User: A loop phenylalanine on the gamma-glutamylcyclotransferase of Arcticibacterium luteifluviistationis sits against both helices of a 76-residue minibinder. What does the site around it favor?

Target sequence: MSLLFVYGTLMKKYKPNEWSAFLQKNATYVGEASVEGKLYRIDFYPGLVKAEGTVYGEVYKLHEPELVLPRLDDYEDFRPDNLDDSLYLRENVEVKMLHNQKKKTSLIYYFNKSVKYYSEITSGRFSPL

Starting binder: YSLGISREEFRKEMREAAERLEAVEYSDRIKLEIAKFIADLFNKYFPGPDDPIARRIRELRENGSAKELIEALKEA

Here is the predicted structure of the unmutated complex.
């Protein structure tokens, strides 16, 4: 069983797109959650980095992770054969469900490049422009 | 029935994103991936069938270098 925490363009509350539709077709929405970190605006999409802070998002239970994850990895540019040349890295993280405060282990995509030229989204909540 | 911001406002944000992308110290492959995302967004919200700028961006999205695509996005 694999959970996925999303905090950007894949969220159902973000405006509809082909990849959020793909996720909703291949996963069951579990609820809203928070994770430790800081969120940056890479202009049109967010990047999450490991740091003190709180970032909010949505958790999904993947129906067939062995089929779904390769597609999501391609979308996020996670390259397990070349981690240094990946835009995002997929890892496990502890998330906290907002409705009951229970902690769960979930997959997440961390931004893997310098955020030097980008601004923090201090609310920890991504929205479109 | 608009995109929620003016057409000119969106193009300004896209040009600034392309300028920032040109400046970052990322590899060309990473720059190309980010530039492709921006190009896809431009074409989704501004799909003019005979717009030469949009046609050029679509061509470069498929076959262009990071430098070529970023330059085209800066000019849109």
């Amino acid at each position: 069983m694999s959970l996925l925490f999303v905090y950007g363009t894949l969220m159902k509350k973000y405006k509809p797109n082909e990849w959020s539709a793909f996720l909703q077709k291949n996963a069951t929405y579990v609820g809203e959650a928070s994770v430790e970190g800081k969120l940056y605006r890479i202009d049109f999409y967010p990047g999450l980095v490991k740091a003190e802070g709180t970032v909010y998002g949505e958790v999904y239970k993947l129906h067939e992770p062995e089929l779904v994850l390769p597609r999501l990895d391609d979308y996020e540019d996670f390259r397990p054969d070349n981690l240094d040349d990946s835009l995002y890295l997929r890892e496990n993280v502890e998330v906290k469900m907002l409705h009951n405060q229970k902690k769960k282990t979930s997959l997440i995509y961390y931004f893997n490049k310098s955020v030097k030229y980008y601004s923090e989204i201090t609310s920890g909540r991504f929205s479109p422009l | 029935y608009s995109l929620g911001i003016s057409r000119e406002e969106f193009r300004k944000e896209m040009r600034e994103a392309a300028e920032r992308l040109e400046a970052v110290e990322y590899s060309d492959r990473i720059k190309l991936e980010i530039a492709k995302f921006i190009a896809d967004l431009f074409n989704k919200y501004f799909p003019g069938p005979d717009d030469p700028i949009a046609r050029r961006i679509r061509e470069l999205r498929e076959n262009g270098s990071a430098k070529e695509l970023i330059e085209a996005l800066k000019e849109a």

Expert: All structures and effects here come from computational prediction of the interface, with none confirmed by experiment. That residue, target Phe44, meets binder Phe10 and Glu13 on helix 1 and Phe37, Ile38 and Leu41 on helix 2. The binder's connecting loop lies against target Lys113, Tyr117 and Tyr118, while helix 2 begins beside target Asp77 and Asp85.

User: Binder loop residue Tyr26 touches target Lys113 and hydrogen-bonds to the Ser114 backbone. What does Y26F do?

Expert: It is expected to hurt greatly, and no reliable pose emerges. Phenylalanine lacks only the hydroxyl, suggesting that this hydrogen bond anchors the loop.

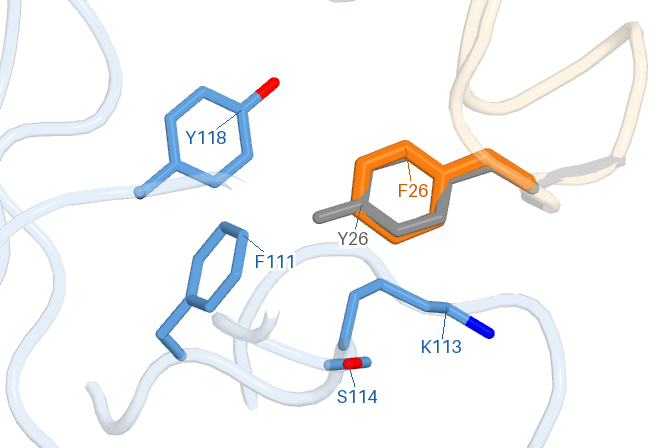
Y26F, laid onto the earlier pose, with the old side chain gray, the new orange, and target Phe111, Lys113, Ser114 and Tyr118 blue. The close-ups each come from a single predicted structure, whose polar contacts are dashed; the text follows the consensus of the predictions, so the two can differ.

User: Nearby, binder Val24 rests on target Tyr117 and Tyr118. What about V24M?

Expert: This too is expected to hurt badly, leaving the binder's placement uncertain. Methionine may be too long to fit against those rings.

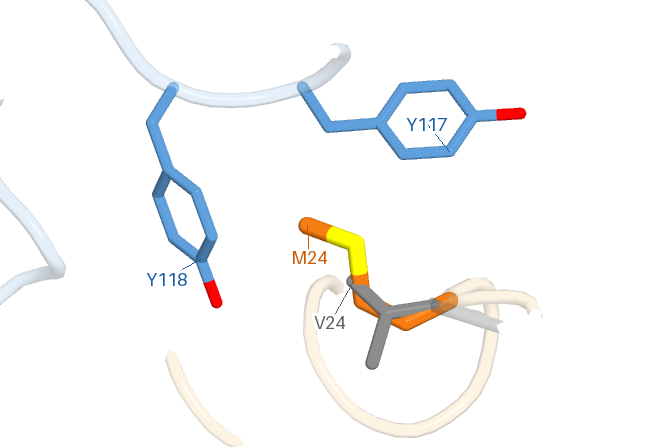
V24M beside target Tyr117 and Tyr118.

User: And I38V with K44W, on helix 2? Binder Ile38 touches target Phe44, while binder Lys44 has no lasting contact.

Expert: The pair is expected to hurt. Val38 keeps its partner, and Trp44 reaches target Pro16, Asn17 and Glu18. The smaller valine may cover Phe44 less well, but either mutation could be responsible.

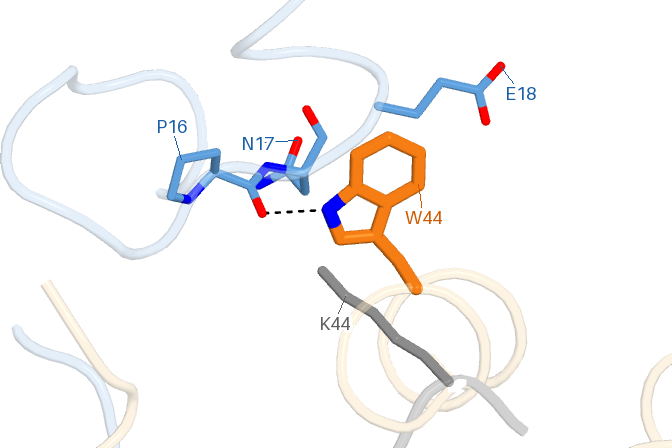
K44W beside target Pro16, Asn17 and Glu18.

User: What of A17R, R20L and F37L? Binder Ala17 touches target Asp43, Arg20 forms a salt bridge with it and touches target Tyr117 and Tyr118, and Phe37 meets target Phe44 and Tyr45.

Expert: They are expected to hurt severely, with no dependable pose. Losing the salt bridge is one plausible cause among the three changes. The starting design remains the current lead.

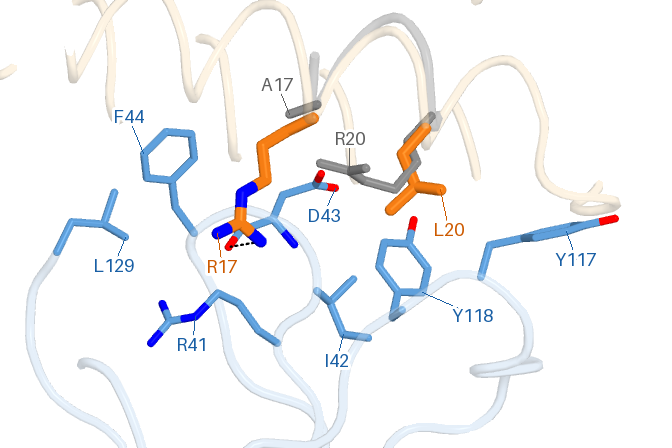
A17R and R20L near target Asp43, Phe44, Tyr117 and Tyr118.

User: On helix 2, binder Glu33 lies near target Asp77, also negative. How does E33K fare?

Expert: It is expected to help, and this variant becomes the current lead. Lys33 lies against Asp77 and hydrogen-bonds to the target's Asp74 backbone. Reversing the charge probably relieves repulsion while supplying a donor for a backbone carbonyl.

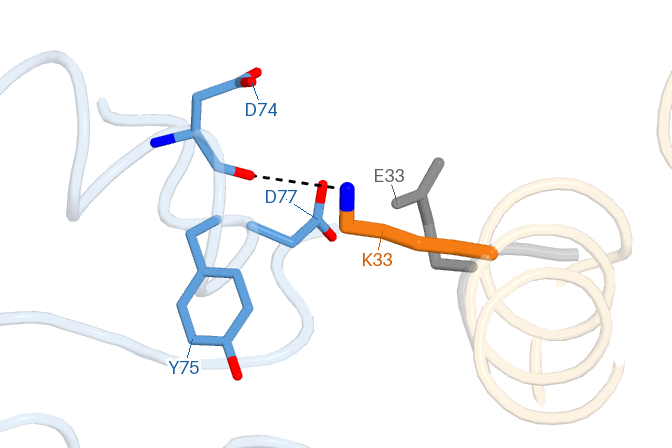
E33K beside target Asp74, Tyr75 and Asp77.

User: Binder Phe37 now touches target Tyr45, and binder Lys44 still lacks a partner. What about F37R with K44Y?

Expert: Together they are expected to help, so both join the current lead. Arg37 contacts and hydrogen-bonds with target Tyr45 and Tyr75, and forms a salt bridge with Glu76. Binder Tyr44 covers target Pro16, Asn17 and Glu18. Arginine seems suited to this mix of aromatic rings and acid, though the credit cannot be divided.

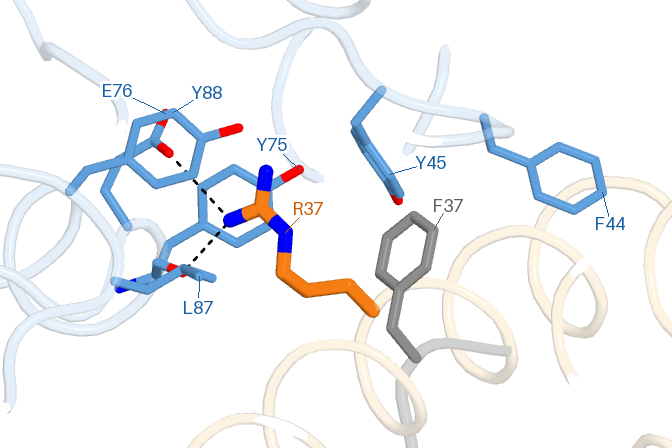
F37R among target Tyr45, Tyr75, Glu76 and Tyr88.

User: Binder Val24 now touches just target Tyr117. What happens with V24N?

Expert: It is expected to hurt. Asn24 still meets Tyr117, but binder Glu25 and Tyr26 lose their contacts with it. Taken with V24M, this suggests a need for a compact, nonpolar side chain.

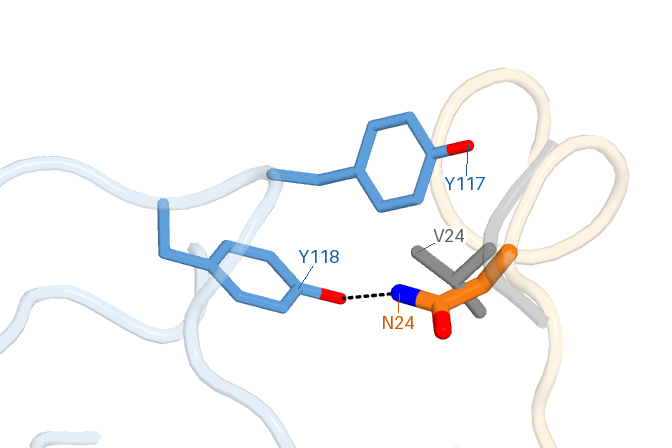
V24N beside target Tyr117 and Tyr118.

User: And R37H, replacing the arginine that engages target Tyr45, Tyr75 and Glu76?

Expert: That is expected to hurt. His37 holds Tyr45 but loses Tyr75 and the salt bridge, probably because it is shorter and mostly neutral. This single mutation supports a role for arginine itself.

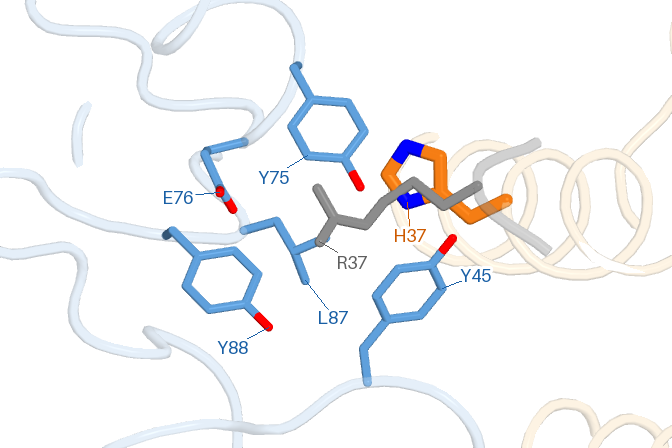
R37H among target Tyr45, Tyr75 and Glu76.

User: In the binder's opening loop, Tyr1 has no stable contact, Leu3 touches target Lys15, and Ile5 grazes target Leu129. What do Y1R, L3E and I5L do?

Expert: They are expected to help, and all three enter the current lead. Arg1 stays free, Glu3 only brushes Lys15, and Leu5 settles onto Leu129. Binder Tyr45 also gains a hydrogen bond to the target's Pro16 backbone. Closer nonpolar packing may contribute, but no mutation is isolated.

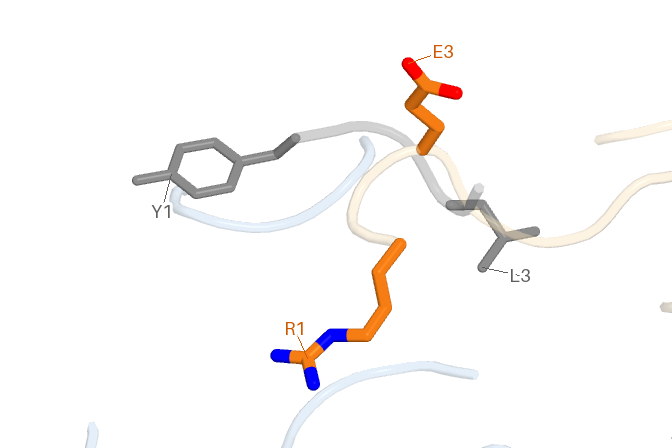
Y1R and L3E, with the old binder laid onto the new pose and no target residue near enough to draw.

User: Consider K33Q with L41K. Binder Lys33 engages target Asp74 and Asp77, and Leu41 touches target Phe44.

Expert: This variant is expected to hurt. Gln33 keeps Asp77 but loses the bond to Asp74, while Lys41 still meets Phe44. Removing a positive charge near the acids or putting one in the nonpolar cluster could each be costly.

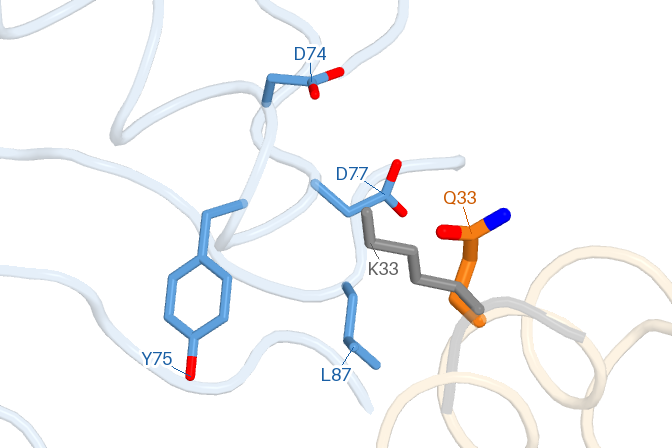
K33Q near target Asp74, Tyr75, Asp77 and Leu87.

User: Binder Phe10 also rests on target Phe44. What about F10Y?

Expert: The added hydroxyl is expected to hurt. Tyr10 touches target Phe44 and Leu129, but binder Ile38 leaves Phe44, and binder Tyr45 leaves target Lys15 and Pro16. A polar group may unsettle the packing here.

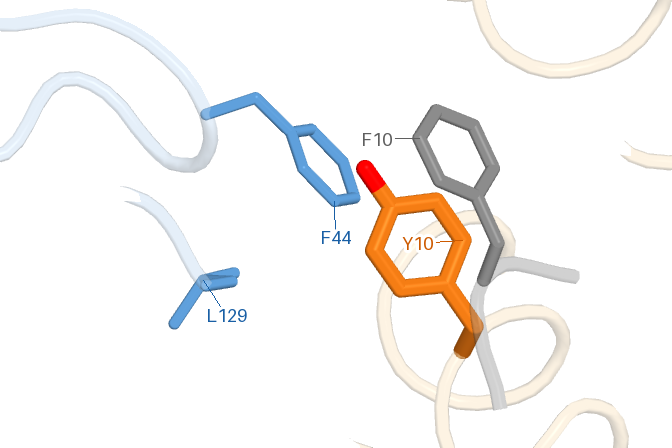
F10Y beside target Phe44 and Leu129.

User: How about L5G, R29E and R37W? Binder Leu5 touches target Leu129, Arg29 on helix 2 forms salt bridges with target Asp77 and Asp85, and Arg37 forms one with target Glu76.

Expert: They are expected to hurt greatly. Gly5 loses contact, and Trp37 meets target Tyr45, Leu87 and Tyr88 without the salt bridge. Glu29 pairs with target Arg79 but sits near the negative Asp85. Poorer charge matching is a likely contributor.

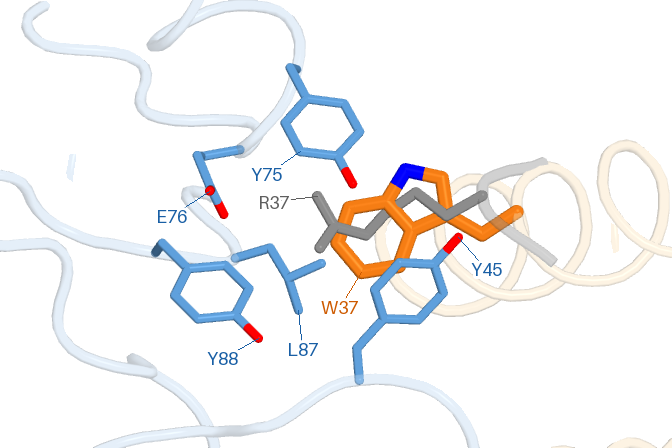
R37W among target Tyr45, Glu76, Leu87 and Tyr88.

User: And E13R, E25D and Y44E? Binder Glu13 touches target Phe44 and Leu129, Glu25 bonds through its backbone to target Tyr117, and Tyr44 lies on target Asn17 and Glu18.

Expert: The combination is expected to hurt. Arg13 and Asp25 preserve those contacts, whereas Glu44 disengages. Losing the ring and bringing an acid toward Glu18 may matter, though the other mutations could too.

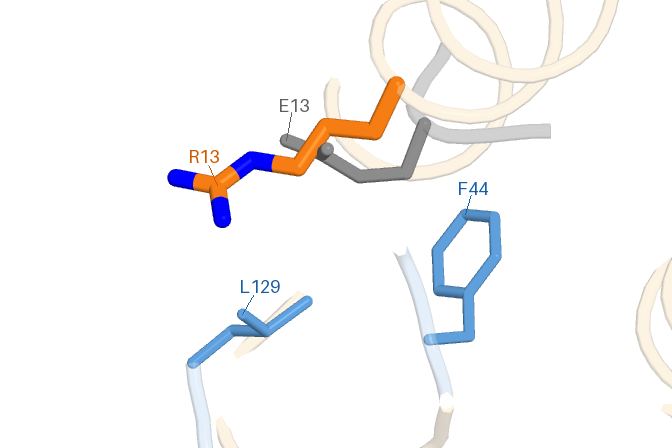
E13R beside target Phe44 and Leu129.

User: What of E3W with Y44H? Binder Glu3 skims target Lys15, and Tyr44 meets target Asn17 and Glu18.

Expert: These are expected to hurt. Trp3 gains target Phe44, Pro128 and Leu129. His44 keeps Asn17, loses Glu18 and bonds to the target's Pro16 backbone, while binder Tyr45 loses its bond there. With gains as well as losses, the contacts give no clear explanation.

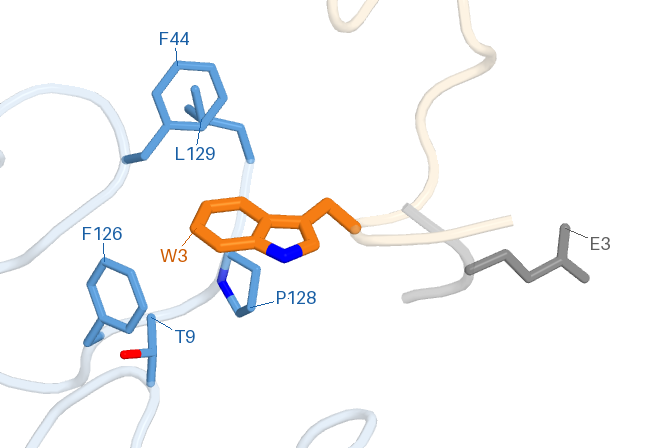
E3W near target Phe44, Pro128 and Leu129, with the old binder laid onto the new pose.

User: Take L5F, F10H and R37Q. Binder Leu5 touches target Leu129, Phe10 touches target Phe44, and Arg37 engages target Tyr45, Tyr75 and Glu76.

Expert: This set is expected to hurt severely. Phe5 has no lasting contact, His10 merely grazes Leu129, and Gln37 retains only target Tyr45. Nonpolar packing and charge pairing probably suffer together.

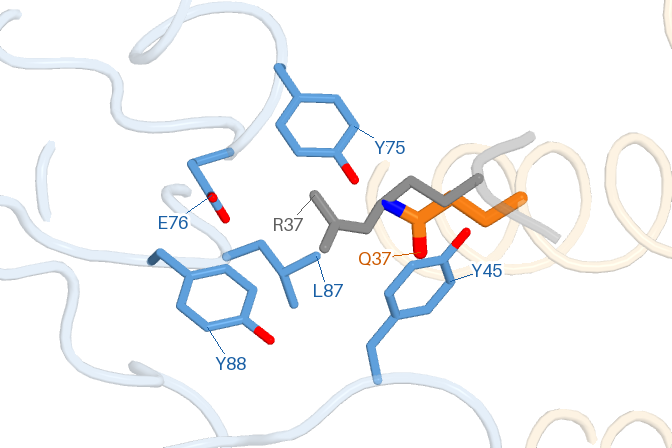
R37Q among target Tyr45, Tyr75 and Glu76.

User: On helix 1, binder Met14 lies against target Phe44. What does M14I do?

Expert: It is expected to hurt. Ile14 still touches Phe44, but binder Tyr44 loses target Asn17 and Glu18. The stiffer, branched side chain may shift how the helices sit.

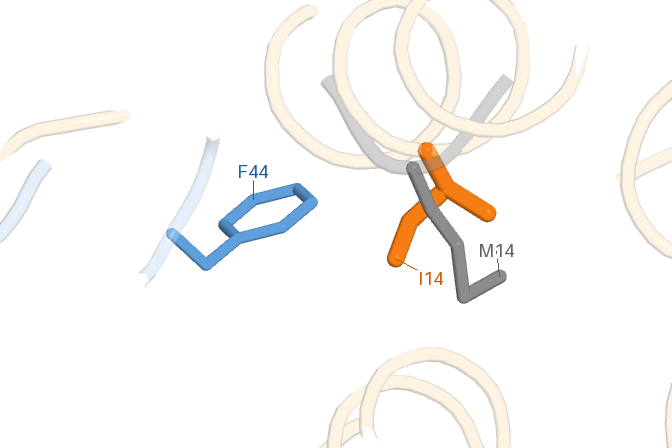
M14I beside target Phe44.

User: What about K33Y, L41W and Y45K, along helix 2? Binder Lys33 meets target Asp74 and Asp77, Leu41 meets target Phe44, and binder Tyr45 meets target Lys15 and Pro16.

Expert: They are expected to hurt badly. Tyr33 bonds to the target's Tyr75 backbone instead of Asp74, Trp41 adds target Tyr45, and Lys45 only brushes target Leu129. Binder Glu25 and Tyr26 also lose target Tyr117. The bulkier rings may displace the binder, or the lost contacts at position 45 may matter more.

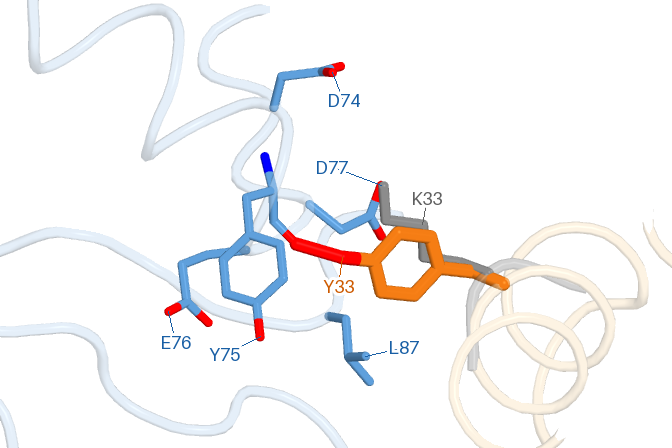
K33Y near target Asp74, Tyr75, Asp77 and Leu87.

User: And M14A, E25W and R29P? Binder Met14 touches target Phe44, Glu25 bonds to target Tyr117, and Arg29 pairs with target Asp77 and Asp85.

Expert: Together they are expected to hurt. Ala14 and Trp25 keep their partners, but Pro29 makes no stable contact. The missing salt bridges are a plausible cause, although this variant cannot single them out.

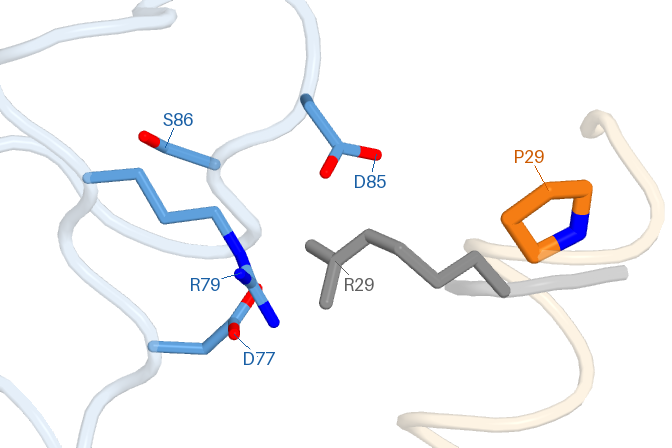
R29P near target Asp77, Arg79, Asp85 and Ser86.

User: Which design comes out best overall?

Expert: The current lead, carrying Y1R, L3E, I5L, E33K, F37R and K44Y. Relative to the start, these mutations together are expected to help greatly, and the interface is predicted with confidence.

Final binder: RSEGLSREEFRKEMREAAERLEAVEYSDRIKLKIAKRIADLFNYYFPGPDDPIARRIRELRENGSAKELIEALKEA

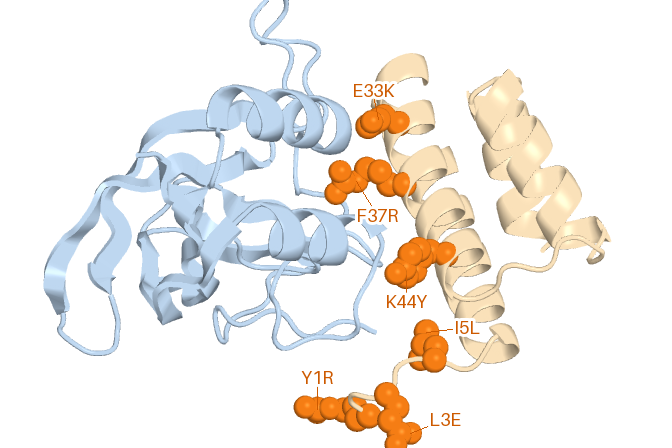
The final complex, with the target pale blue, the binder pale orange, and side chains that differ from the start as orange spheres.

User: So what does this target want from a binder?

Expert: The predictions favor nonpolar packing around target Phe44, supplied by binder Phe10, Met14, Ile38 and Leu41, with Leu5 on target Leu129. Shape appears to matter, since even F10Y and M14I are expected to hurt.

They favor long, positive side chains facing the target's acids: binder Arg20 at Asp43, Arg29 at Asp77 and Asp85, Lys33 near Asp74 and Asp77, and Arg37 at Glu76. The evidence is clearest at positions 33 and 37, where single mutations isolate the effect.

In the binder's connecting loop, they favor compact Val24 against target Tyr117, and Tyr26 with its hydroxyl toward the target's Ser114 backbone. Binder Tyr44 and Tyr45 appear to suit the target stretch from Lys15 to Glu18, though that rests on combined mutations.

The predictions argue against an acid at binder position 33, shortening Arg37, removing the Tyr26 hydroxyl, and longer or polar replacements for Val24. They also caution against adding bulk just to gain contacts, since every variant that introduces tryptophan, always alongside other mutations, is expected to hurt.